# Designing an Antibody Fv Against an Enterobacterial Protein-Tyrosine-Phosphatase

Target, a protein-tyrosine-phosphatase from Enterobacteriaceae: MGGITLRHILVVCTGNICRSPAAAGLLAAQLEGNVASAGIHALSGHRADARAMRLAERRGVSLYGHQARQLTRQMCRHSDLILAMERGHIGYIANMAPEALGKTLLLGHWLDSPEIADPWQESDARFEQIFSHIERAVGRWVSVLNASYQHQGQR

Starting antibody, with heavy and light chains each numbered sequentially: VH: QVQLVQSGAEVKKPGASVKVSCKASGYNLDGSLISWVRQAPGQGIEWMGWIFFYSGTTNYAQKVQGRVTMTTDRSTSTAYMDLRSLRSDDTAVYYCARWQNMYNSEGGFRGTTVVWGQGTTVTVSS VL: DVVMTQSPLSLPVTLGQPASISCRSSQSFLSSNVITTFNWFQQRPGQSPRRLIYKISNRDSGVPDRFSGSGSGTDFTLKISRVEAEDVGFYYCMQQIYGPYTFGGGTKVEIK

Computed backbone of the complex, before any changes:
């Protein structure tokens, strides 16, 4: 993807309180572009889940300012890259904003287990496993995207 | 303009404790990460730890682990750093720094801002 | 801990001339999620530190365009294209992904 600057990344999950706020916060701490999040069935106006906040804070990332919001077609159009947790999220986007499908990938695209499970109402231990899964996925995206940024920034 | 005002200079004997305060003027700190660093005379800057103001989640530097406690008071927008069992090599200027997430009008994270307190000189001498 | 090694430790410069400060980390930032948390700070004598550069190459608000940051992997550079009298002081690199957050040893910039 030579010569294209990724200025707007949108991370999508279901409720926009657990997975996508955490992933967006971790990405934004490590990328030059803007990173936002939304949910396909968002708990609009809610803060990030307390466990997601705690786990992100252990990485030095605050989710305090997060407010859950419903994914819109306009958000999809304005994004350069859309990162979803599950293939079902991609299916929702394809129905709502088919023009965005070509820029929609799984957050876990670079991993052997590319879909990231919903931690809602899971045990603390399971929540931690899913958060670790998010961290690994984010790490791979940061590596790929920062290689592109460094090439462009050196010019 | 956002300011962080720290408590005044302290002179302490070895074995004592010191508690440095860091107060925000004109805003609250609920969304902030408060970092504490110190700078010994003629030396570089050393990170001591941080605290998330709202949640109280902390992370302490290994060198001071067990001797430091960081706390917050949301009602006064004040962060505290308490360093116990002082030694002469704890003599330094102590700074707090506020790190705050910035968001655009679309809710996207833009990065962080940082504002420093003026510093608090702590002298530990026998 | 990630060790940040700066060079030079002292940098006498002539007004209007360029200055360059190097920082090397003990851990590569390209292969991890730390690349965007590399910062440069300025500290004038008797003052608190001031951030100049964040995320390797982004100037903080109000920082003159004569300051630029670059680097990758383990090697990072702060450049001042034309040194002004107000640029005298100490400069520190810093990483802040892994606790402890660590600073370089500092570089003293002074007018000769």
């Amino acid at each position: 993807m030579g010569g294209i600057t990724l200025r707007h990344i949108l991370v999508v999950c279901t409720g926009n309180i657990c997975r996508s706020p955490a992933a967006a916060g971790l990405l934004a701490a490590q990328l030059e572009g803007n990173v936002a999040s939304a949910g396909i069935h968002a708990l609009s106006g809610h803060r990030a889940d307390a466990r997601a906040m705690r786990l992100a804070e252990r990485r030095g990332v605050s989710l305090y300012g997060h407010q859950a919001r419903q994914l819109t077609r306009q958000m999809c159009r304005h994004s350069d890259l859309i990162l979803a947790m599950e293939r079902g999220h991609i299916g929702y986007i394809a129905n709502m904003a088919p023009e965005a499908l070509g820029k929609t990938l799984l957050l876990g695209h670079w991993l052997d287990s590319p879909e990231i499970a919903d931690p809602w109402q899971e045990s603390d231990a399971r929540f931690e496993q899913i958060f670790s899964h998010i961290e690994r996925a984010v790490g791979r995206w940061v590596s790929v995207l920062n290689a592109s940024y460094q090439h462009q920034g050196q010019r | 303009q956002v300011q962080l005002v720290q408590s005044g200079a302290e002179v302490k004997k070895p074995g004592a404790s010191v508690k440095v305060s860091c107060k925000a003027s004109g805003y609250n700190l609920d969304g902030s990460l408060i970092s504490w660093v110190r700078q010994a005379p003629g030396q570089g800057i050393e990170w001591m730890g941080w605290i998330f103001f709202y949640s109280g989640t902390t992370n302490y530097a290994q060198k001071v682990q067990g001797r430091v406690t960081m706390t917050t008071d949301r009602s006064t927008s004040t962060a505290y750093m308490d360093l116990r069992s002082l030694r002469s090599d704890d003599t330094a200027v102590y700074y707090c720094a506020r790190w705050q997430n910035m968001y655009n009008s679309e809710g996207g994270f833009r990065g962080t801002t940082v504002v420093w307190g003026q510093g608090t000189t702590v002298t530990v001498s026998s | 801990d990630v060790v940040m090694t700066q060079s030079p430790l002292s940098l006498p410069v002539t007004l209007g001339q360029p200055a360059s400060i190097s920082c090397r980390s003990s851990q590569s930032f390209l292969s991890s999620n730390v690349i965007t948390t590399f910062n440069w700070f300025q500290q004038r004598p008797g003052q608190s530190p001031r951030r100049l550069i964040y995320k390797i190459s982004n100037r903080d608000s109000g920082v003159p365009d004569r300051f630029s940051g670059s680097g990758s992997g383990t090697d990072f550079t702060l450049k001042i294209s034309r040194v002004e009298a107000e640029d005298v002081g100490f400069y520190y690199c810093m990483q802040q992904i892994y606790g402890p957050y660590t600073f370089g040893g500092g570089t003293k910039v002074e007018i000769k």

Every structure and every binding outcome below was computed from modeled complexes of target and binder; none was measured.

## Trial 1: heavy-chain G to A at position 107, light-chain T to K at position 36

This variant was built from the starting design, the first running best. Toward the target, it was predicted to be neither stronger nor weaker, so the running best stayed unchanged. In CDR-L1, T36 had packed against target Q30; K36 made only light contact with A29, Q30 and L31. In CDR-H3, residue 107 touched the target lightly before and after. The binder also settled differently: heavy-chain D30 and N101 gained hydrogen bonds to Y64 and the G60 backbone, while light-chain K55 lost one to the A28 backbone. These gains and losses may have offset each other.

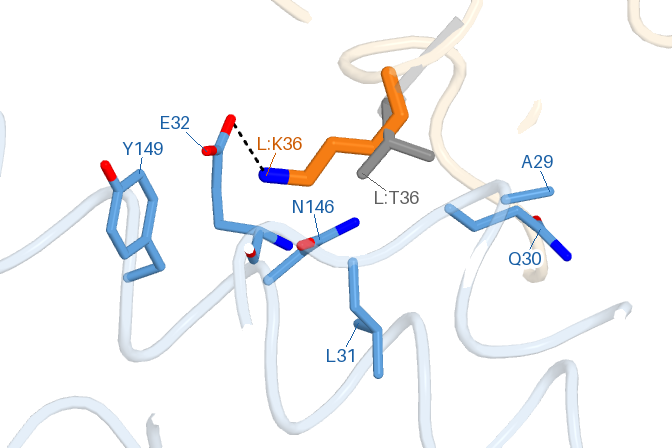
Light-chain T to K at position 36, with the old side chain gray, the new one orange, and target residues including A29, Q30 and L31 blue. Dashes in these pictures mark polar contacts in a single prediction; the text goes by what most predictions agree on, which may be fewer bonds.

## Trial 2: heavy-chain W to K at position 50, light-chain K to Y at position 55

Binding outlook for this pair: predicted strongly negative, and the swaps were dropped. W50, in CDR-H2, had lightly touched target E57 and G60. K55, in CDR-L2, had done more, hydrogen-bonding to the backbones of A28 and L31 and packing against L31. The variant gave no reliable complex, so its new contacts cannot be read. Losing the lysine's hydrogen bonds may have contributed, but the two swaps were not separated.

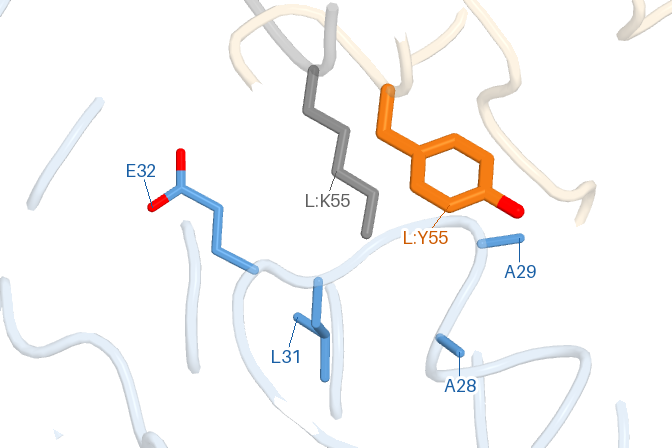
Light-chain K to Y at position 55, shown with target residues A28, A29, L31 and E32.

## Trial 3: heavy-chain G to F at position 31, heavy-chain E to D at position 106

This pair of changes was predicted to hurt binding badly, and the running best was kept. G31, in CDR-H1, lay lightly against target S62 and Y64. E106, in CDR-H3, used its backbone to hydrogen-bond to R69. Again the model could not place the variant with confidence. F is far larger than G, so crowding at position 31 is one possible cause; nothing here shows which swap mattered.

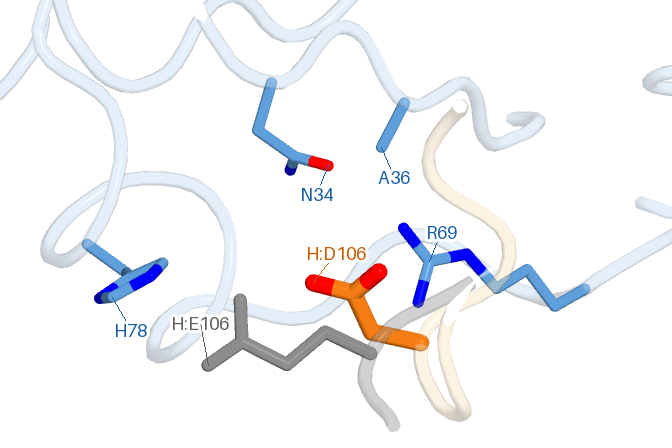
Heavy-chain E to D at position 106, shown with target residues N34, A36, R69 and H78.

## Trial 4: heavy-chain Y to H at position 54, heavy-chain Y to K at position 103, light-chain K to F at position 55

On the matter of these three swaps, predicted binding suffered, and none was carried forward. In CDR-H2, H54 still packed against target Y64 and added a hydrogen bond to E57. In CDR-H3, Y103 had touched S62, G65 and H66 lightly; K103 kept only a light contact with G65. In CDR-L2, F55 packed against A29, Q30 and L31 but gave up the lysine's hydrogen bonds to the A28 and L31 backbones. That loss of polar contact may have weighed on the result, though three swaps came together and the binder shifted.

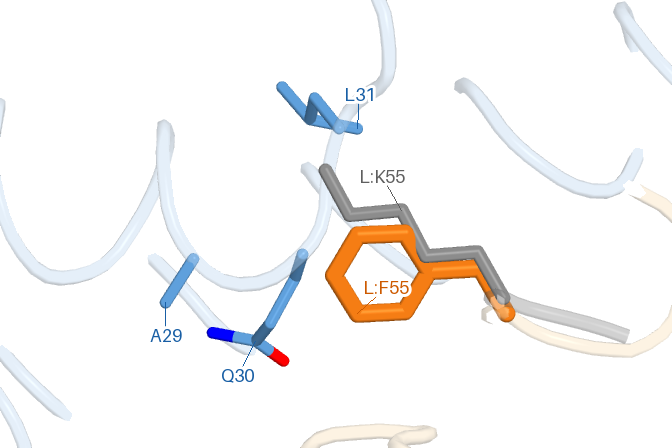
Light-chain K to F at position 55, with the old binder laid onto the new pose, beside target residues A29, Q30 and L31.

## Trial 5: heavy-chain L to N at position 33, heavy-chain Y to S at position 54, light-chain L to F at position 30

Set against the running best, this variant was predicted to bind about the same, and the earlier design was retained. In CDR-H1, L33 had no lasting contact with the target, and N33 only grazed G60. In CDR-H2, the small S54 kept just a light touch on Y64, where Y54 had packed. In CDR-L1, F30 packed against S143 and N146 instead of Q150. The new aromatic contact may have made up for the one trimmed at position 54.

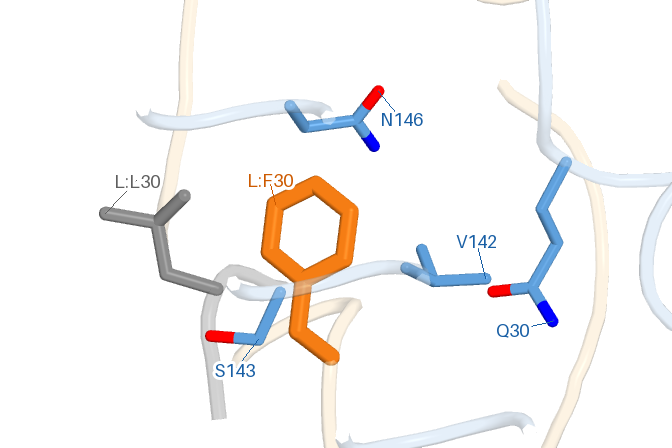
Light-chain L to F at position 30, with the old binder laid onto the new pose, beside target residues including S143 and N146.

## Trial 6: heavy-chain Y to H at position 103, light-chain S to E at position 32, light-chain Y to F at position 101

The triple variant was built from the running best. Toward the target, it was predicted to be neither stronger nor weaker, and it was not adopted. In CDR-H3, H103 lost the light contacts Y103 had made with S62, G65 and H66. In CDR-L1, the new light-chain E32 lightly touched target R140 and S143, where S32 had reached nothing. In CDR-L3, F101 lost a slight contact with G60. Elsewhere, heavy-chain E106 gained a hydrogen bond to H78, and light-chain S57 lost one to target E32. Opposite charges could favor E32 near R140, but the contact was slight.

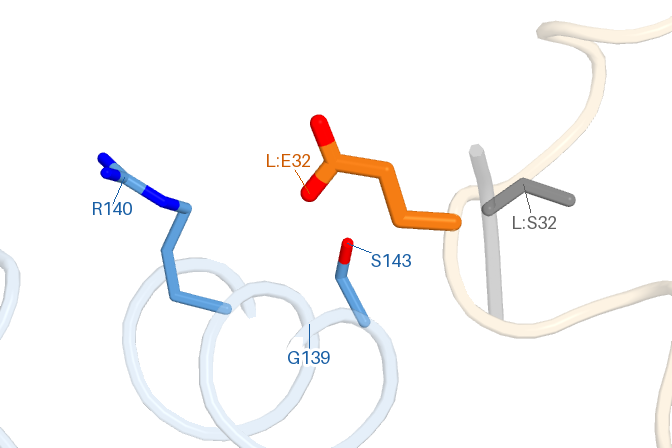
Light-chain S to E at position 32, shown with target residues G139, R140 and S143.

## Trial 7: heavy-chain F to R at position 52, heavy-chain Y to P at position 103, light-chain S to R at position 32

Binding outlook for this trio: predicted strongly negative, leaving the running best in place. F52, in CDR-H2, had packed against target E57, G60, V61 and S62. Y103 had made light contacts from CDR-H3, and light-chain S32 had made none that lasted. No trustworthy pose emerged for the variant. Replacing a nonpolar aromatic ring with a charged chain probably sacrificed packing at position 52, but the other swaps may have contributed.

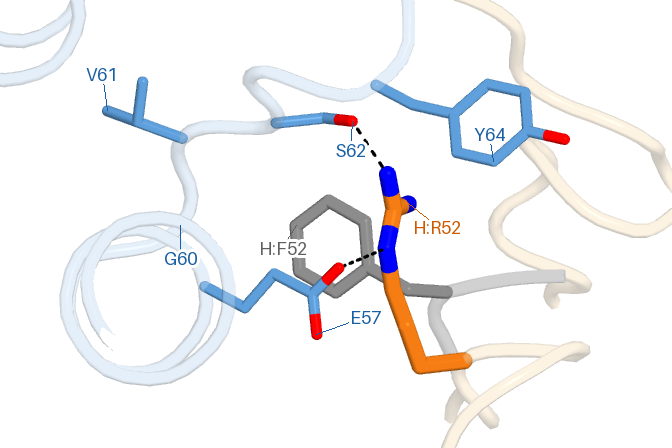
Heavy-chain F to R at position 52, shown with target residues E57, G60, V61, S62 and Y64.

## Trial 8: heavy-chain T to D at position 57, heavy-chain G to E at position 107, heavy-chain F to Y at position 109

These changes together were predicted to hurt binding badly, and all three were set aside. T57, in CDR-H2, had hydrogen-bonded to target E57 and packed against it. In CDR-H3, G107 had lightly touched A36 and R69, while F109 had packed against A28 and paired backbone to backbone with V35. The modeled complex was too uncertain to show what replaced these contacts. D57 would bring a negative charge toward the negative E57, a plausible source of repulsion, though not one isolated here.

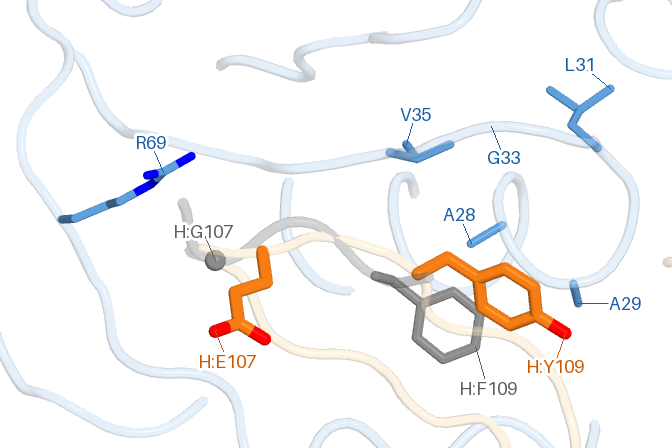
Heavy-chain F to Y at position 109 and G to E at position 107, shown with target residues including A28, V35 and R69.

## Trial 9: heavy-chain T to S at position 57, heavy-chain M to P at position 102

On the matter of this pair, predicted binding improved, and the variant became the running best. S57, in CDR-H2, kept the hydrogen bond to target E57 but not the packing. In CDR-H3, neither M102 nor P102 held a lasting contact. The binder shifted: heavy-chain Q100 packed against S62 and hydrogen-bonded to its backbone, and Y103 packed against L63. In exchange, light-chain K55 lost its hydrogen bond to the A28 backbone, and light-chain S57 lost one to E32. The new CDR-H3 contacts may account for the gain, but neither swap can be credited alone.

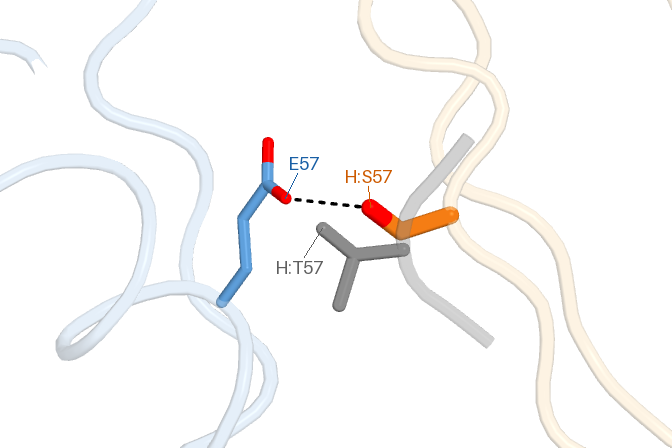
Heavy-chain T to S at position 57, shown with target residue E57.

## Trial 10: heavy-chain F to S at position 109, heavy-chain G to L at position 111, light-chain T to A at position 36

So, this variant versus the running best: they were predicted to bind about the same, and the S57/P102 design remained in place. In CDR-H3, S109 lightly touched N34, losing F109's packing against G25 and A28 and its backbone pairing with V35. L111 lost a backbone pairing with A28. In CDR-L1, A36 gained a backbone hydrogen bond to Q30. As the binder moved, Y103 packed against A24 and G25 and hydrogen-bonded to S37, while Q100 released S62. The new tyrosine contacts may have compensated for the losses.

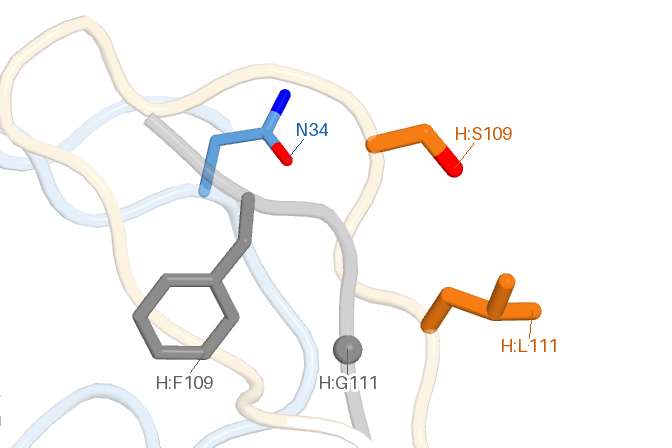
Heavy-chain F to S at position 109 and G to L at position 111, with the old binder laid onto the new pose, beside target residue N34.

## Trial 11: heavy-chain E to S at position 106, light-chain I to V at position 35, light-chain Y to G at position 98

The variant was built from the running best. Toward the target, it was predicted to be the stronger binder, and it took over as the running best. In CDR-H3, S106 lightly touched A36 and R69, whereas E106 had hydrogen-bonded to H8 and, through its backbone, to R69. In CDR-L1, V35 packed against Q30, which I35 had only grazed. In CDR-L3, G98 came lightly against R58 and R59. The binder moved again, with Y103 now packing against A24 and G25 and N101 against S62, while Q100 lost its S62 contacts. Better CDR-H3 packing may have helped; the three swaps remain unseparated.

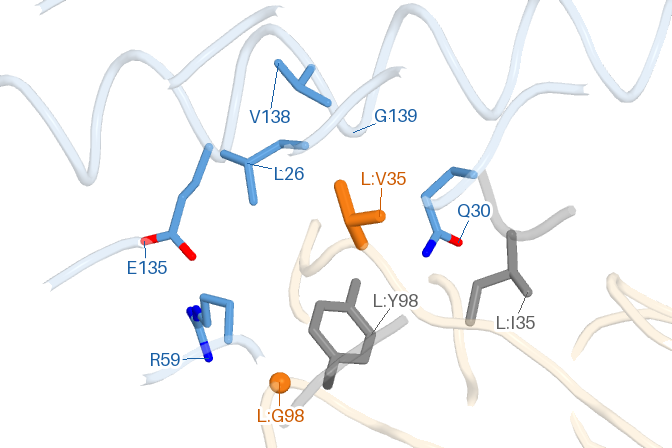
Light-chain I to V at position 35 and Y to G at position 98, with the old binder laid onto the new pose, beside target residues including Q30 and R59.

## Trial 12: heavy-chain L to Q at position 33, light-chain T to V at position 37

Binding outlook for this pair: predicted roughly neutral, so neither swap was kept. In CDR-H1, L33 had packed against target G60, while Q33 merely brushed it. In CDR-L1, neither T37 nor V37 held a lasting contact. The small change in contact at position 33 fits the small predicted effect.

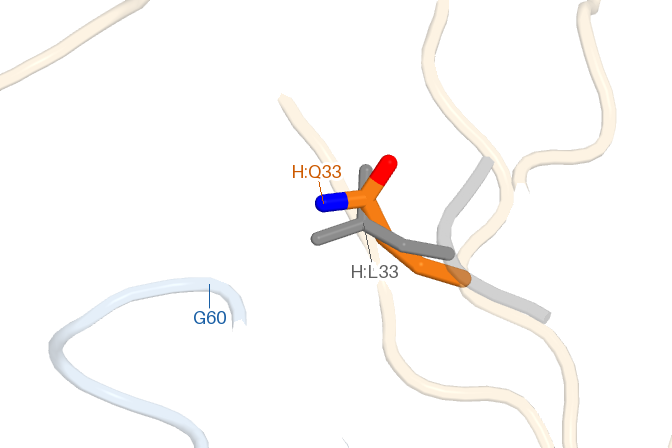
Heavy-chain L to Q at position 33, shown with target residue G60.

## Trial 13: heavy-chain D to F at position 30, heavy-chain L to P at position 33, heavy-chain G to S at position 108

This set of changes was predicted to hurt binding, and the running best stood. In CDR-H1, D30 had both hydrogen-bonded to target Y64 and packed against it. F30 kept the packing but replaced that bond with a backbone hydrogen bond to S62. P33 still packed against G60, and in CDR-H3 S108 made only light contacts, as G108 had. F cannot supply the polar side chain D offered Y64, which may have counted. However, Q100 and N101 gained hydrogen bonds to the G60 and L31 backbones, so the contacts do not fully explain the decline.

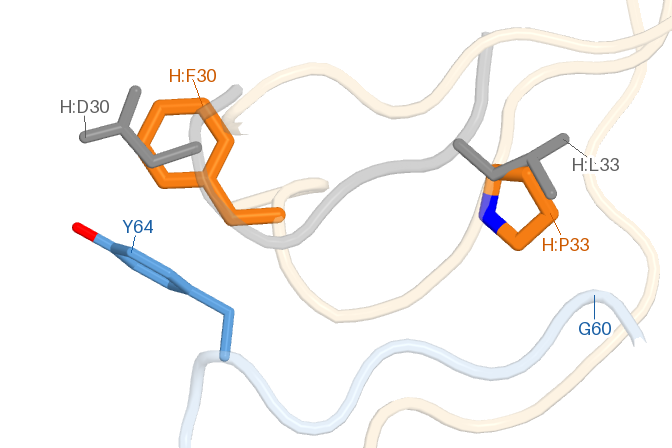
Heavy-chain D to F at position 30 and L to P at position 33, shown with target residues G60 and Y64.

## Trial 14: heavy-chain F to K at position 52, heavy-chain P to Y at position 102

On the matter of these two swaps, predicted binding suffered severely, and both were discarded. F52 had packed against E57, G60, V61 and S62 from CDR-H2. P102, in CDR-H3, had by now come to pack against A28 and A29. The variant's placement was unreliable. As with R at position 52, K would trade aromatic packing for a charged chain, a likely cost, but P102's replacement could also have played a part.

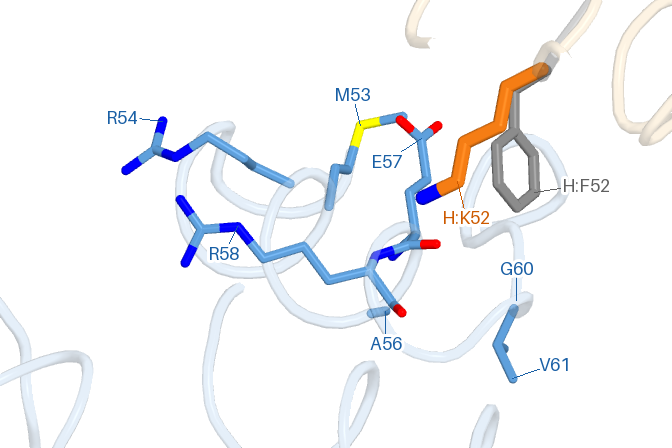
Heavy-chain F to K at position 52, with the variant laid onto the earlier design's pose, beside target residues including E57, G60 and V61.

## Trial 15: heavy-chain N to T at position 28, heavy-chain G to D at position 31, light-chain T to V at position 37

So, this variant versus the running best: they were predicted to bind about the same, and the running best did not change. In CDR-H1, position 28 held no lasting contact with either residue, while D31 packed against Y64, which G31 had only grazed. In CDR-L1, V37 lightly touched A29. The contacts improved modestly, and they do not explain why the prediction failed to follow.

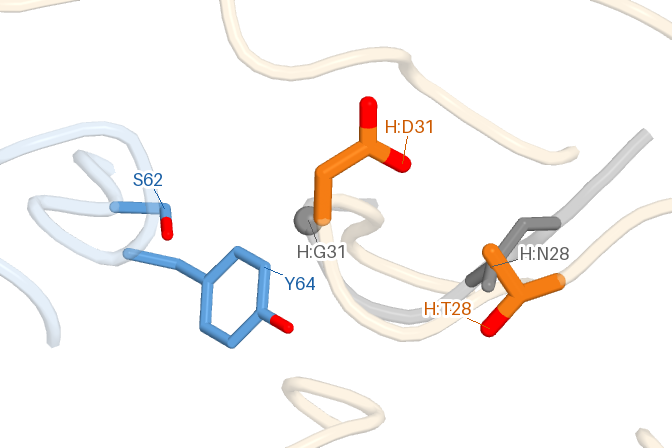
Heavy-chain G to D at position 31 and N to T at position 28, shown with target residues S62 and Y64.

## Trial 16: heavy-chain Y to L at position 54, heavy-chain R to N at position 110, light-chain G to F at position 99

The variant was built from the running best. Toward the target, it was predicted to be the weaker binder, and it went no further. In CDR-H2, L54 still packed against Y64. In CDR-H3, R110 had hydrogen-bonded to the E32 backbone and packed against G33 and N34; N110 only skimmed L31, E32 and G33. In CDR-L3, F99 lightly touched R58. The shorter N may have cost useful reach, although the swaps at 54 and 99 cannot be ruled out.

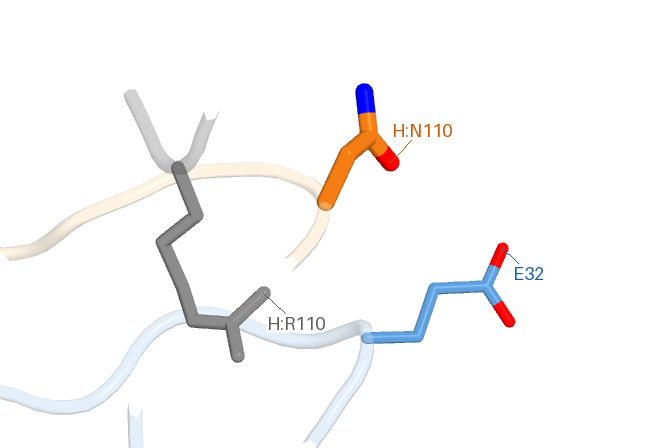
Heavy-chain R to N at position 110, with the old binder laid onto the new pose, beside target residue E32.

## Trial 17: heavy-chain G to D at position 31, light-chain T to V at position 37, light-chain P to T at position 100

These changes together were predicted to help binding, and the variant became the running best. D31 again packed against target Y64, and V37 again lightly touched A29. In CDR-L3, neither P100 nor T100 held a lasting contact, but neighboring G99 gained a backbone-to-backbone hydrogen bond with R59. Trial 15 shared the swaps at 31 and 37 without this predicted gain. The difference therefore lay in adding T100, leaving out T28, or both; the new G99 bond may be part of it.

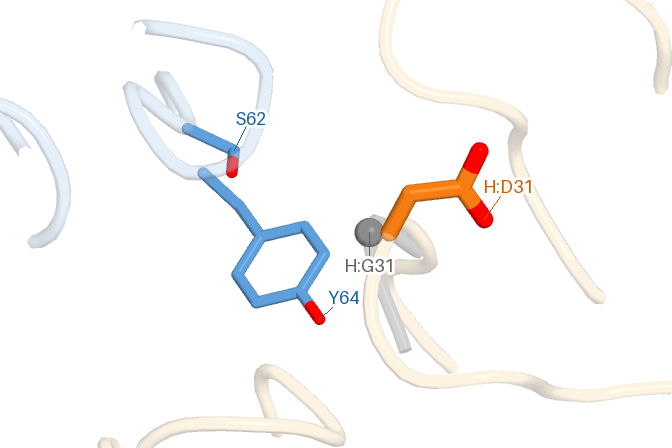
Heavy-chain G to D at position 31, shown with target residues S62 and Y64.

## The final design

The variant from trial 17 was the overall best, and it was predicted to be far stronger than the starting design. It carries D31, S57, P102 and S106 in the heavy chain, and V35, V37, G98 and T100 in the light chain.

Final antibody: VH: QVQLVQSGAEVKKPGASVKVSCKASGYNLDDSLISWVRQAPGQGIEWMGWIFFYSGSTNYAQKVQGRVTMTTDRSTSTAYMDLRSLRSDDTAVYYCARWQNPYNSSGGFRGTTVVWGQGTTVTVSS VL: DVVMTQSPLSLPVTLGQPASISCRSSQSFLSSNVVTVFNWFQQRPGQSPRRLIYKISNRDSGVPDRFSGSGSGTDFTLKISRVEAEDVGFYYCMQQIGGTYTFGGGTKVEIK

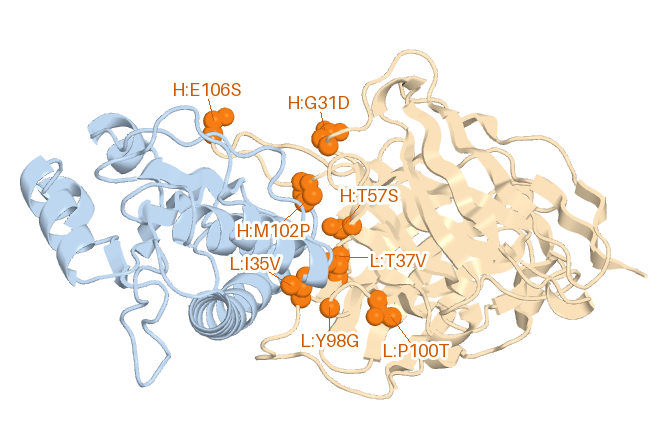
The whole final complex, with the target pale blue, the binder pale orange, and the side chains that differ from the start as orange spheres.

## What this target wants from a binder

The predictions favor an aromatic F at heavy-chain position 52, packed against target E57, G60, V61 and S62. Both variants with a positively charged residue there fared far worse, though each carried other swaps. Beside it, position 57 favors a small, uncharged polar residue that can hydrogen-bond to target E57. S was part of an improvement, while D was part of a steep decline.

Around target Y64, the final design used D30, D31 and Y54. At position 31, D appeared in one neutral and one improved variant, while the much bulkier F appeared in a very poor one. Keeping D30 also looks prudent, since its replacement by F came with a weaker prediction.

In CDR-H3, Y103 became a central contact, packing against A24, G25, A28, L63 and H66 and hydrogen-bonding to S37 and H66. Its replacements gave mixed results in mixed company, so keeping Y is a reasonable preference rather than a proven need. S105 added several hydrogen bonds around S37, G65, Q67 and R69.

On the light chain, K55 deserves protection: it reaches the A28 and L31 backbones, and both aromatic replacements accompanied losses. Position 36 was forgiving, with K and A each appearing in neutral variants. Nearby, V35 packed against Q30 and R59.

Overall, the predictions favor aromatic packing near G60 to S62, small polar or acidic groups near E57 and Y64 respectively, and a lysine facing the A28 to L31 loop. They advise against positive charge at heavy-chain 52, negative charge at 57 and large bulk at 31. Because nearly every lesson comes from combined swaps, each deserves testing alone.